# A nanobody against a nuclear transport factor 2 family protein

The surface covered by this nanobody consisted mainly of the target's C-terminal tail, with a nearby loop and parts of its strands and a helix. The target was a nuclear transport factor 2 family protein from Actinomycetota. All structures and binding effects described here were predicted, not measured.

Target sequence: MGLETLQVHHRHPDSRWSTERSERARVAPVPTLPDGLSDHPARAASIASMTAVEAGNREEWLALFADDAVVQDPIGVSPLDPTGFGHRGKDAIASFYDSVIAPNVVRFAVRESWEAGVEVANVGRITTTMPDGTVVHTDGVFTYRLDDEGKVAALRAYWSIDRLTFG

Starting nanobody: QVKLQESGGGLVQPGESLTLSCAVSVRNFKRALLGWYRQAPGKQREMVASINAAGKTNYLDSVKGRFTVSRDNTKNTVKLQMNSLKPEDTAIYYCNAKRFLGYFLEGYWGQGTQVTVSS

Backbone model:
């Protein structure tokens, strides 16, 4: 909601921003979210996660996770997780980001968001544009659970390869 | 070796029908994302129809109701039934199959088959 306002005042002290990143950040995409969402720590973490991914901010994304966090995206055995046990710990999560997220342009559209306890479930669509121009849609449920320190302890995504569609 | 072989193109009159077929030699065909694309002279390639592993289809708006994509997991084929053809449908039609190879969604293309609808 205020990202366009921040982009108007976008003189950042963050030395990681190049001229190209500053220009991209000025017009950077933001996740599509429903109106009227309450302030909840897990929802805020999920929005920070989606925002970092859409902006290509690797270090900001990785910083959201606990040291012993797990990412299951998708849950279960798949080409993205051959053992089905998940990407566990910061090194494995970073490898997942570099292999699956970083090469692509990713946009999020959340149509429902439900909180409970220290968790949130977001129902929506991920649209991935690959370097060759291929557009793939991933419809599913994406859950985030926080630890006692407010870090993401688990990101679990309910989708399957068989349900991917072309855009 | 991955091979995609299109057939069924040709010259037809407006309002006629054609069936395109593509024989797809790819491992784990039943999990592949399949599609038909077309490219008219001077235009960008566009997706015409797609069908995923679960059988869900998507269509270019201008062909909805006229074209039907289908897959046969026993024969490893994907077909495009094209009804009520219009001169605007004139293009080279390409079969495409995508599958995961590790983390990468790798795409494979056929050589294309010409469809010409006389004006």
């Amino acid at each position: 909601m205020g990202l366009e306002t921040l982009q108007v005042h976008h003189r950042h002290p963050d030395s990681r921003w190049s001229t190209e990143r500053s220009e991209r950040a000025r017009v950077a995409p933001v996740p599509t979210l429903p109106d009227g969402l309450s302030d909840h720590p897990a929802r805020a973490a999920s929005i920070a996660s989606m925002t970092a991914v859409e902006a290509g901010n690797r270090e900001e994304w990785l910083a959201l996770f606990a040291d012993d966090a797990v990412v299951q995206d998708p849950i279960g055995v798949s080409p993205l997780d051959p053992t089905g046990f998940g990407h566990r710990g910061k090194d494995a999560i970073a490898s997942f980001y570099d292999s699956v997220i970083a090469p692509n342009v990713v946009r999020f559209a959340v149509r429902e968001s439900w909180e409970a306890g220290v968790e949130v479930a977001n129902v929506g669509r991920i649209t991935t544009t690959m370097p060759d121009g291929t557009v793939v849609h991933t419809d599913g449920v994406f859950t985030y659970r926080l630890d006692d320190e407010g870090k993401v302890a688990a990101l679990r995504a309910y989708w399957s390869i068989d349900r991917l569609t072309f855009g | 070796q991955v091979k995609l072989q299109e057939s069924g193109g040709g010259l037809v009159q407006p309002g006629e029908s054609l069936t395109l077929s593509c024989a797809v030699s790819v491992r784990n065909f039943k999990r592949a994302l399949l599609g038909w694309y077309r490219q008219a002279p001077g235009k960008q390639r566009e997706m015409v129809a797609s069908i995923n592993a679960a059988g869900k289809t998507n269509y270019l708006d201008s062909v909805k109701g006229r074209f039907t994509v289908s897959r046969d997991n026993t024969k490893n084929t994907v077909k495009l039934q094209m009804n009520s053809l219009k001169p605007e449908d004139t293009a080279i039609y390409y079969c495409n199959a995508k599958r995961f190879l590790g983390y990468f969604l790798e795409g494979y293309w056929g050589q294309g088959t010409q469809v010409t609808v006389s004006s």

Residues are numbered sequentially along each chain, not by an antibody scheme. Each mutant was made from, and compared with, the template: the best design up to that point.

## CDR3 and the hydrophobic surface

Substituting E to I at position 106 left predicted binding unchanged. The binder's E106, in CDR3, had no stable contact with the target, and the mutant could not be placed reliably, so the isoleucine's role was unknown. The template kept E106.

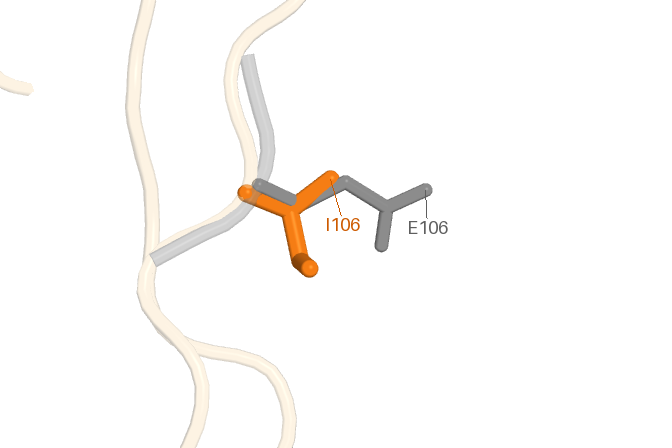
E to I at position 106, with no target residue near enough to draw; close-ups show old side chains in gray, new ones in orange and target residues in blue. These views use one predicted model apiece and draw its polar contacts as dashes; the text counts only contacts that most of the models share.

Computed binding strength for K to S at position 98 seemed level with the template. This CDR3 lysine lay against target T134 and F166, whereas serine reached only F166. New contacts, from binder M47 to target F166 and binder N52 to target R163, may have compensated. K98 stayed.

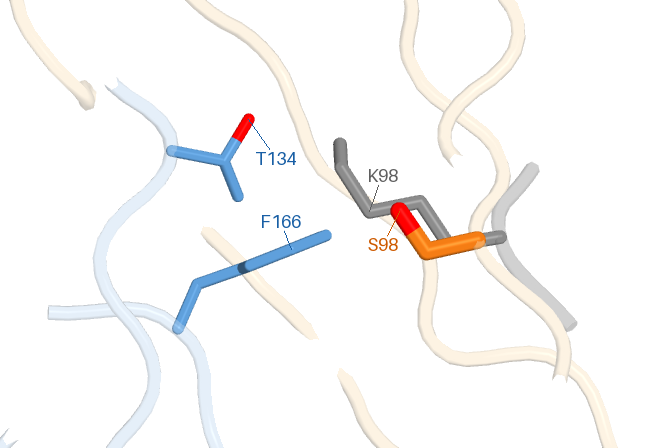
K to S at position 98, with target T134 and F166.

The mutant with F to W at position 100 was modelled to bind more tightly than the template. Both rings sat against target P79, L80, I161 and L164. The larger indole may have covered this hydrophobic patch better in this design, although the unchanged partners did not explain the gain. W100 was carried forward.

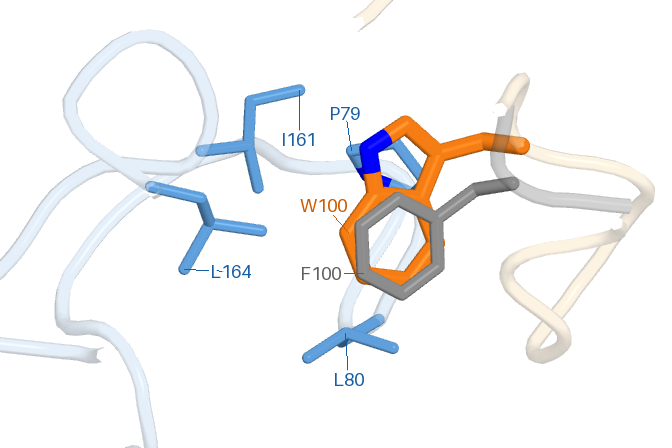
F to W at position 100, with target P79, L80, I161 and L164 and the old binder overlaid on the new pose.

## The charged residues of the tail

In our computational screen, R to K at position 31 was predicted to weaken binding. R31, in CDR1, rested on target I161 and D162 and formed a salt bridge with D162. The lysine mutant had no dependable pose. Since lysine kept the charge, arginine's reach or its forked hydrogen-bonding group probably mattered. R31 was retained.

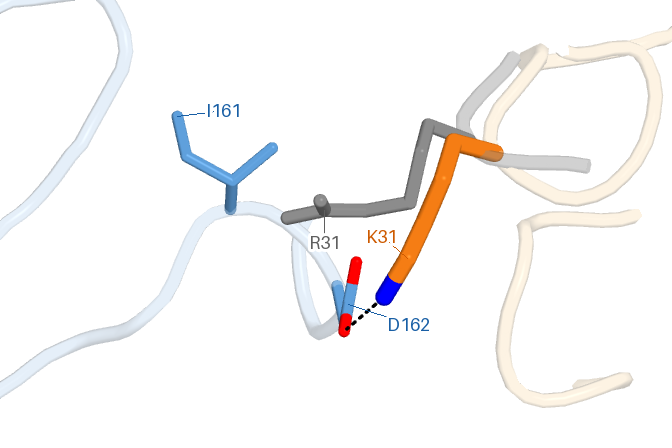
R to K at position 31, with target I161 and D162.

With K to E at position 56, the binder ranked above the template in predicted affinity. The CDR2 lysine had touched target T165, while glutamate lay against target R163 and formed a salt bridge with it. That charge pairing apparently outweighed losses elsewhere: binder Y37 left target T134 and F166, and binder K98 lost a salt bridge to target D132. This mutant became the template.

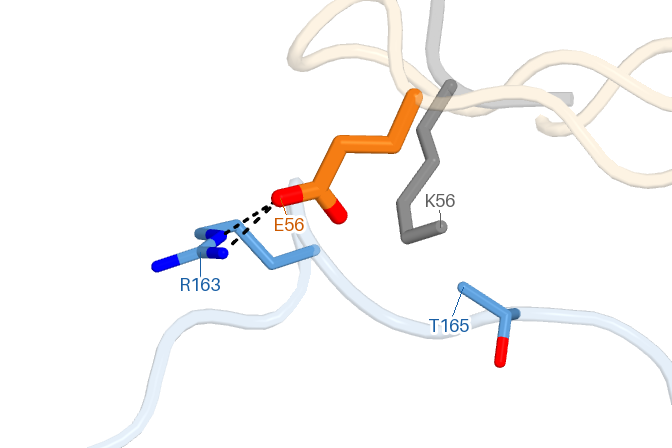
K to E at position 56, with target R163 and T165.

On substituting R to F at position 31, predicted binding fell sharply. Phenylalanine had no charge to replace the arginine's salt bridge to target D162, which may explain why it fared worse than lysine had. Its actual contacts could not be established, and R31 stayed.

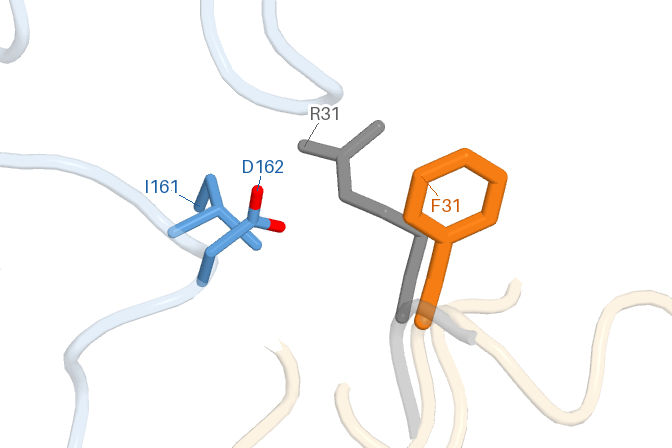
R to F at position 31, with target I161 and D162.

## The strands and the helix

Computed binding strength for L to Y at position 105 seemed lower than for the template. The CDR3 leucine touched target M130. Tyrosine kept that contact, reached target T134 and F166, and hydrogen-bonded to D132 and T134, but the binder shifted. Its W100 traded target L80 for M130 and V136, its S50 left target F166, and its K98 left target T134. Accommodating the ring perhaps cost more than the new contacts returned. L105 was kept.

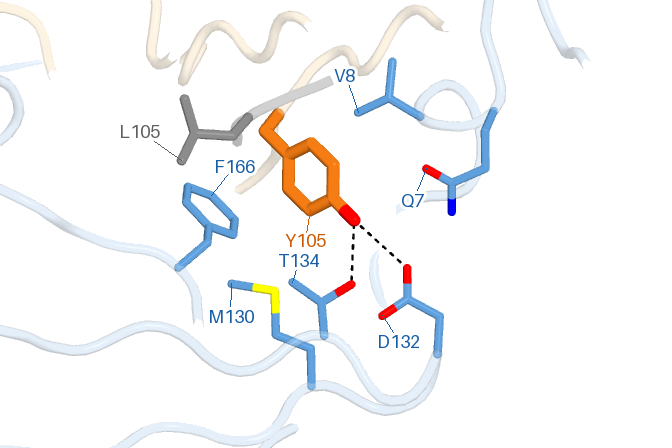
L to Y at position 105, with target M130, D132, T134 and F166 and the old binder overlaid on the new pose.

The mutant with Y to I at position 103 was expected to bind about as tightly as the template. The CDR3 tyrosine spanned target L80, S99 and V100, while isoleucine met only S99, in the helix. The ring's extra contacts therefore seemed to contribute little. The template was unchanged.

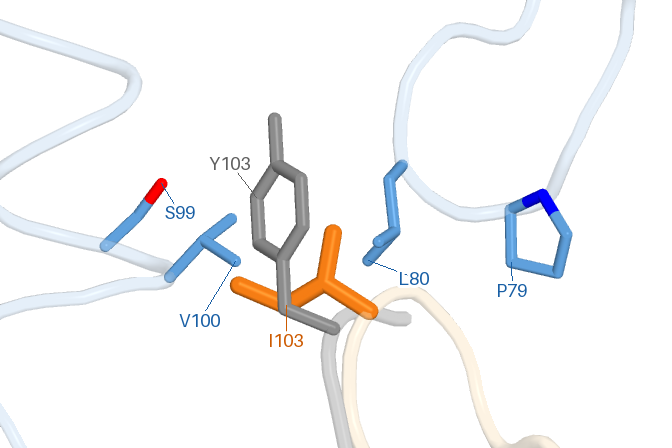
Y to I at position 103, with target P79, L80, S99 and V100.

## Side chains and backbone along the tail

E to W at position 56 was predicted to weaken binding greatly. The substitution removed the glutamate that paired with target R163, and no trustworthy pose emerged for the mutant. Lost charge pairing and added bulk were both plausible causes. E56 remained.

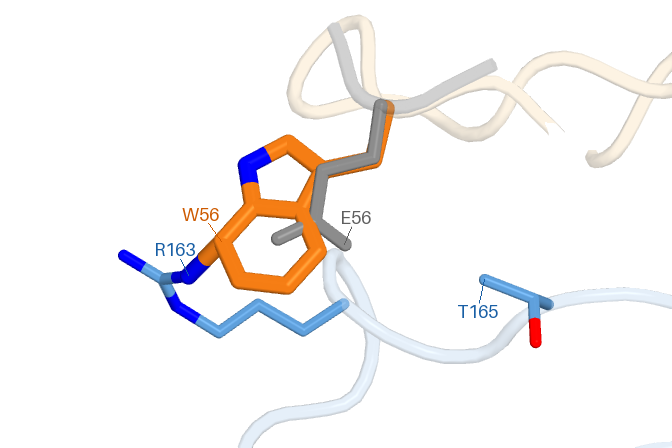
E to W at position 56, with target R163 and T165.

With L to Y at position 33, the binder ranked far above the template in predicted affinity. Tyrosine preserved the CDR1 leucine's contacts with target L164 and F166 and added a hydrogen bond to the backbone of target I161. It probably helped by anchoring the tail's main chain while still covering its hydrophobic side chains. Elsewhere, binder L105 gained target F166 and binder Y103 lost target L80. Y33 entered the template.

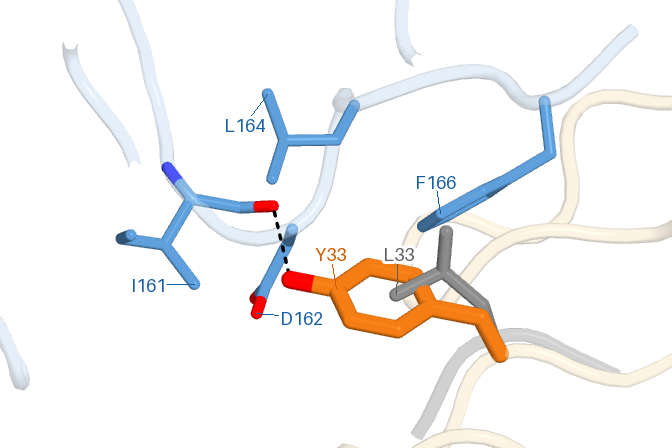
L to Y at position 33, with target I161, D162, L164 and F166.

## The tip of the tail and the P79 loop

When N to R at position 58 was paired with G to A at position 102, predicted binding stayed put. N58, in CDR2, only grazed target F166. Arginine lay against target T165 and hydrogen-bonded to it, but also approached the like charge of target R125, so the effects may have cancelled. At binder position 102, both residues just brushed target P79. Neither substitution was kept.

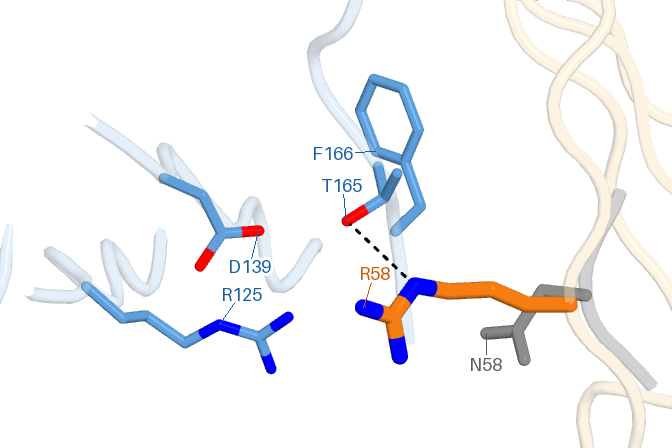
N to R at position 58, with target R125, D139, T165 and F166.

For N to T at position 58 together with Y to I at position 103, computed binding strength seemed higher than for the template. Threonine skimmed target T165 as well as the F166 that asparagine had grazed. Isoleucine gave up the tyrosine's contact, by then with target P82, for glancing ones with G2, P79, L80 and S99. These contacts did not explain the gain, and neither substitution was tested alone on this template. Both were carried forward.

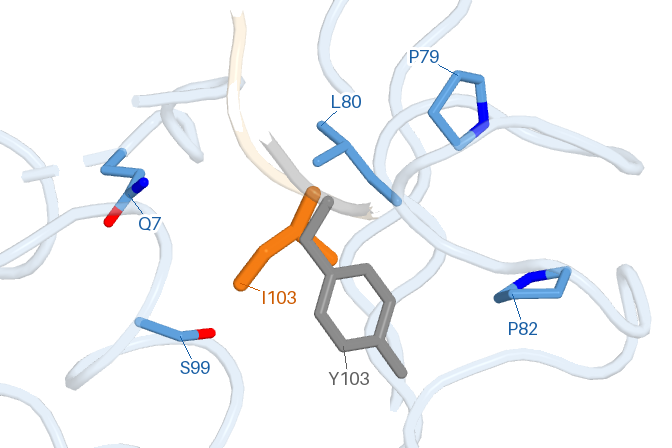
Y to I at position 103, with target P79, L80, P82 and S99.

The reversion of W to F at position 100 was modelled to bind about as tightly as the template. Tryptophan touched target P79, L80 and I161, and phenylalanine touched P79, I161 and L164. Either ring served here, suggesting that tryptophan's earlier advantage depended on the surrounding residues. W100 stayed.

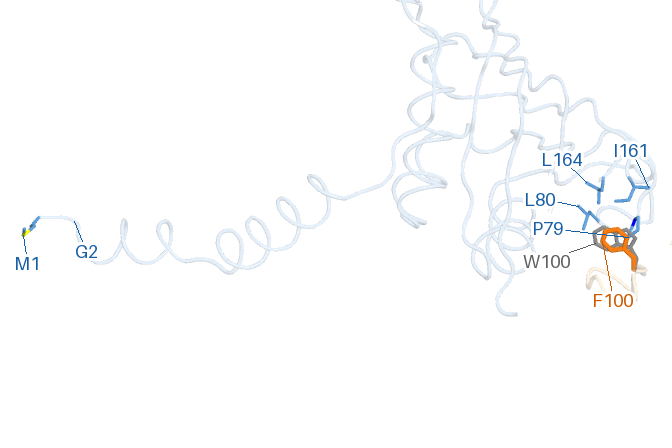
W to F at position 100, with target P79, L80, I161 and L164.

## Around D162 and the rim

In our computational screen, A to R at position 53 was predicted to leave binding unchanged. Both CDR2 residues lay against target D162 and shared a backbone-to-backbone hydrogen bond with it. Arginine added a salt bridge to D162, but binder R31 lost its own, so one pairing apparently just replaced another. A53 was retained.

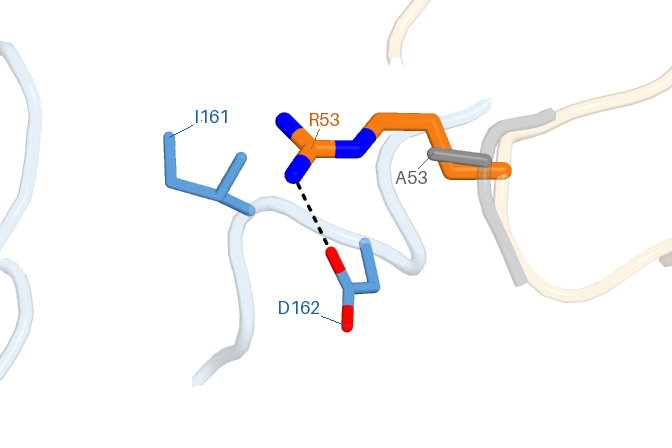
A to R at position 53, with target I161 and D162.

With K to S at position 30, the binder ranked alongside the template in predicted affinity. Neither residue at this CDR1 position made lasting contact with the target, consistent with the lack of effect. K30 stayed.

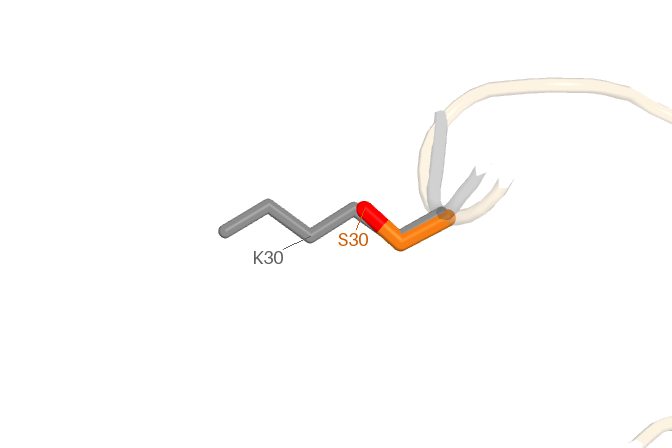
K to S at position 30, with no target residue near enough to draw.

Combining A to R at position 53 with I to P at position 103 left predicted binding about where it was. Binder R53 again took over the salt bridge to target D162 from binder R31, while keeping alanine's contacts. Proline brushed target P79 and L80, losing only isoleucine's faint contacts with G2 and S99. Neither substitution was adopted.

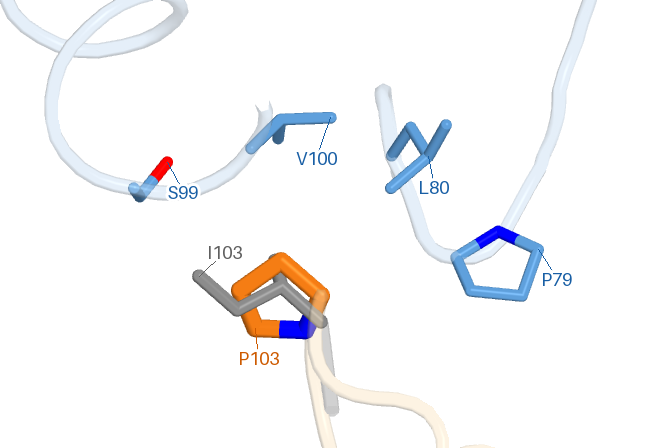
I to P at position 103, with target P79, L80, S99 and V100.

## The whole interface

The best design carried L to Y at position 33, K to E at position 56, N to T at position 58, F to W at position 100 and Y to I at position 103. It was predicted to bind far better than the starting nanobody, and its interface was modelled with confidence.

Final nanobody: QVKLQESGGGLVQPGESLTLSCAVSVRNFKRAYLGWYRQAPGKQREMVASINAAGETTYLDSVKGRFTVSRDNTKNTVKLQMNSLKPEDTAIYYCNAKRWLGIFLEGYWGQGTQVTVSS

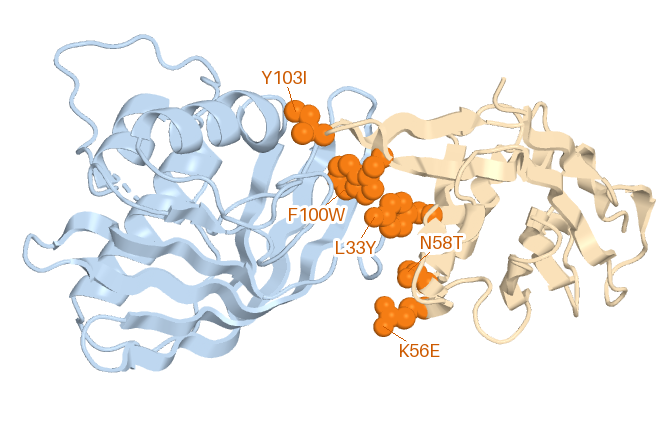
The final complex, with the target in pale blue, the binder in pale orange and side chains that differ from the start as orange spheres.

The predictions favored a binder that held the target's tail by both its charges and its backbone. That meant arginine at position 31 facing target D162, glutamate at 56 facing target R163, and tyrosine at 33 covering target L164 and F166 while hydrogen-bonding to the I161 backbone. Binder N52, A53 and A54 supplied further hydrogen bonds to the tail's main chain. On the hydrophobic surface, the predictions favored an aromatic ring at position 100 against target P79 and I161, and leucine at 105 against target M130 and F166. Threonine at 58 and isoleucine at 103 were favored as a pair.

The substitutions tried at binder positions 30, 53, 98, 102 and 106 made little predicted difference. Those to avoid were lysine or phenylalanine at 31, tryptophan or a return to lysine at 56, and tyrosine at 105, where extra contacts came with a shifted pose and weaker predicted binding.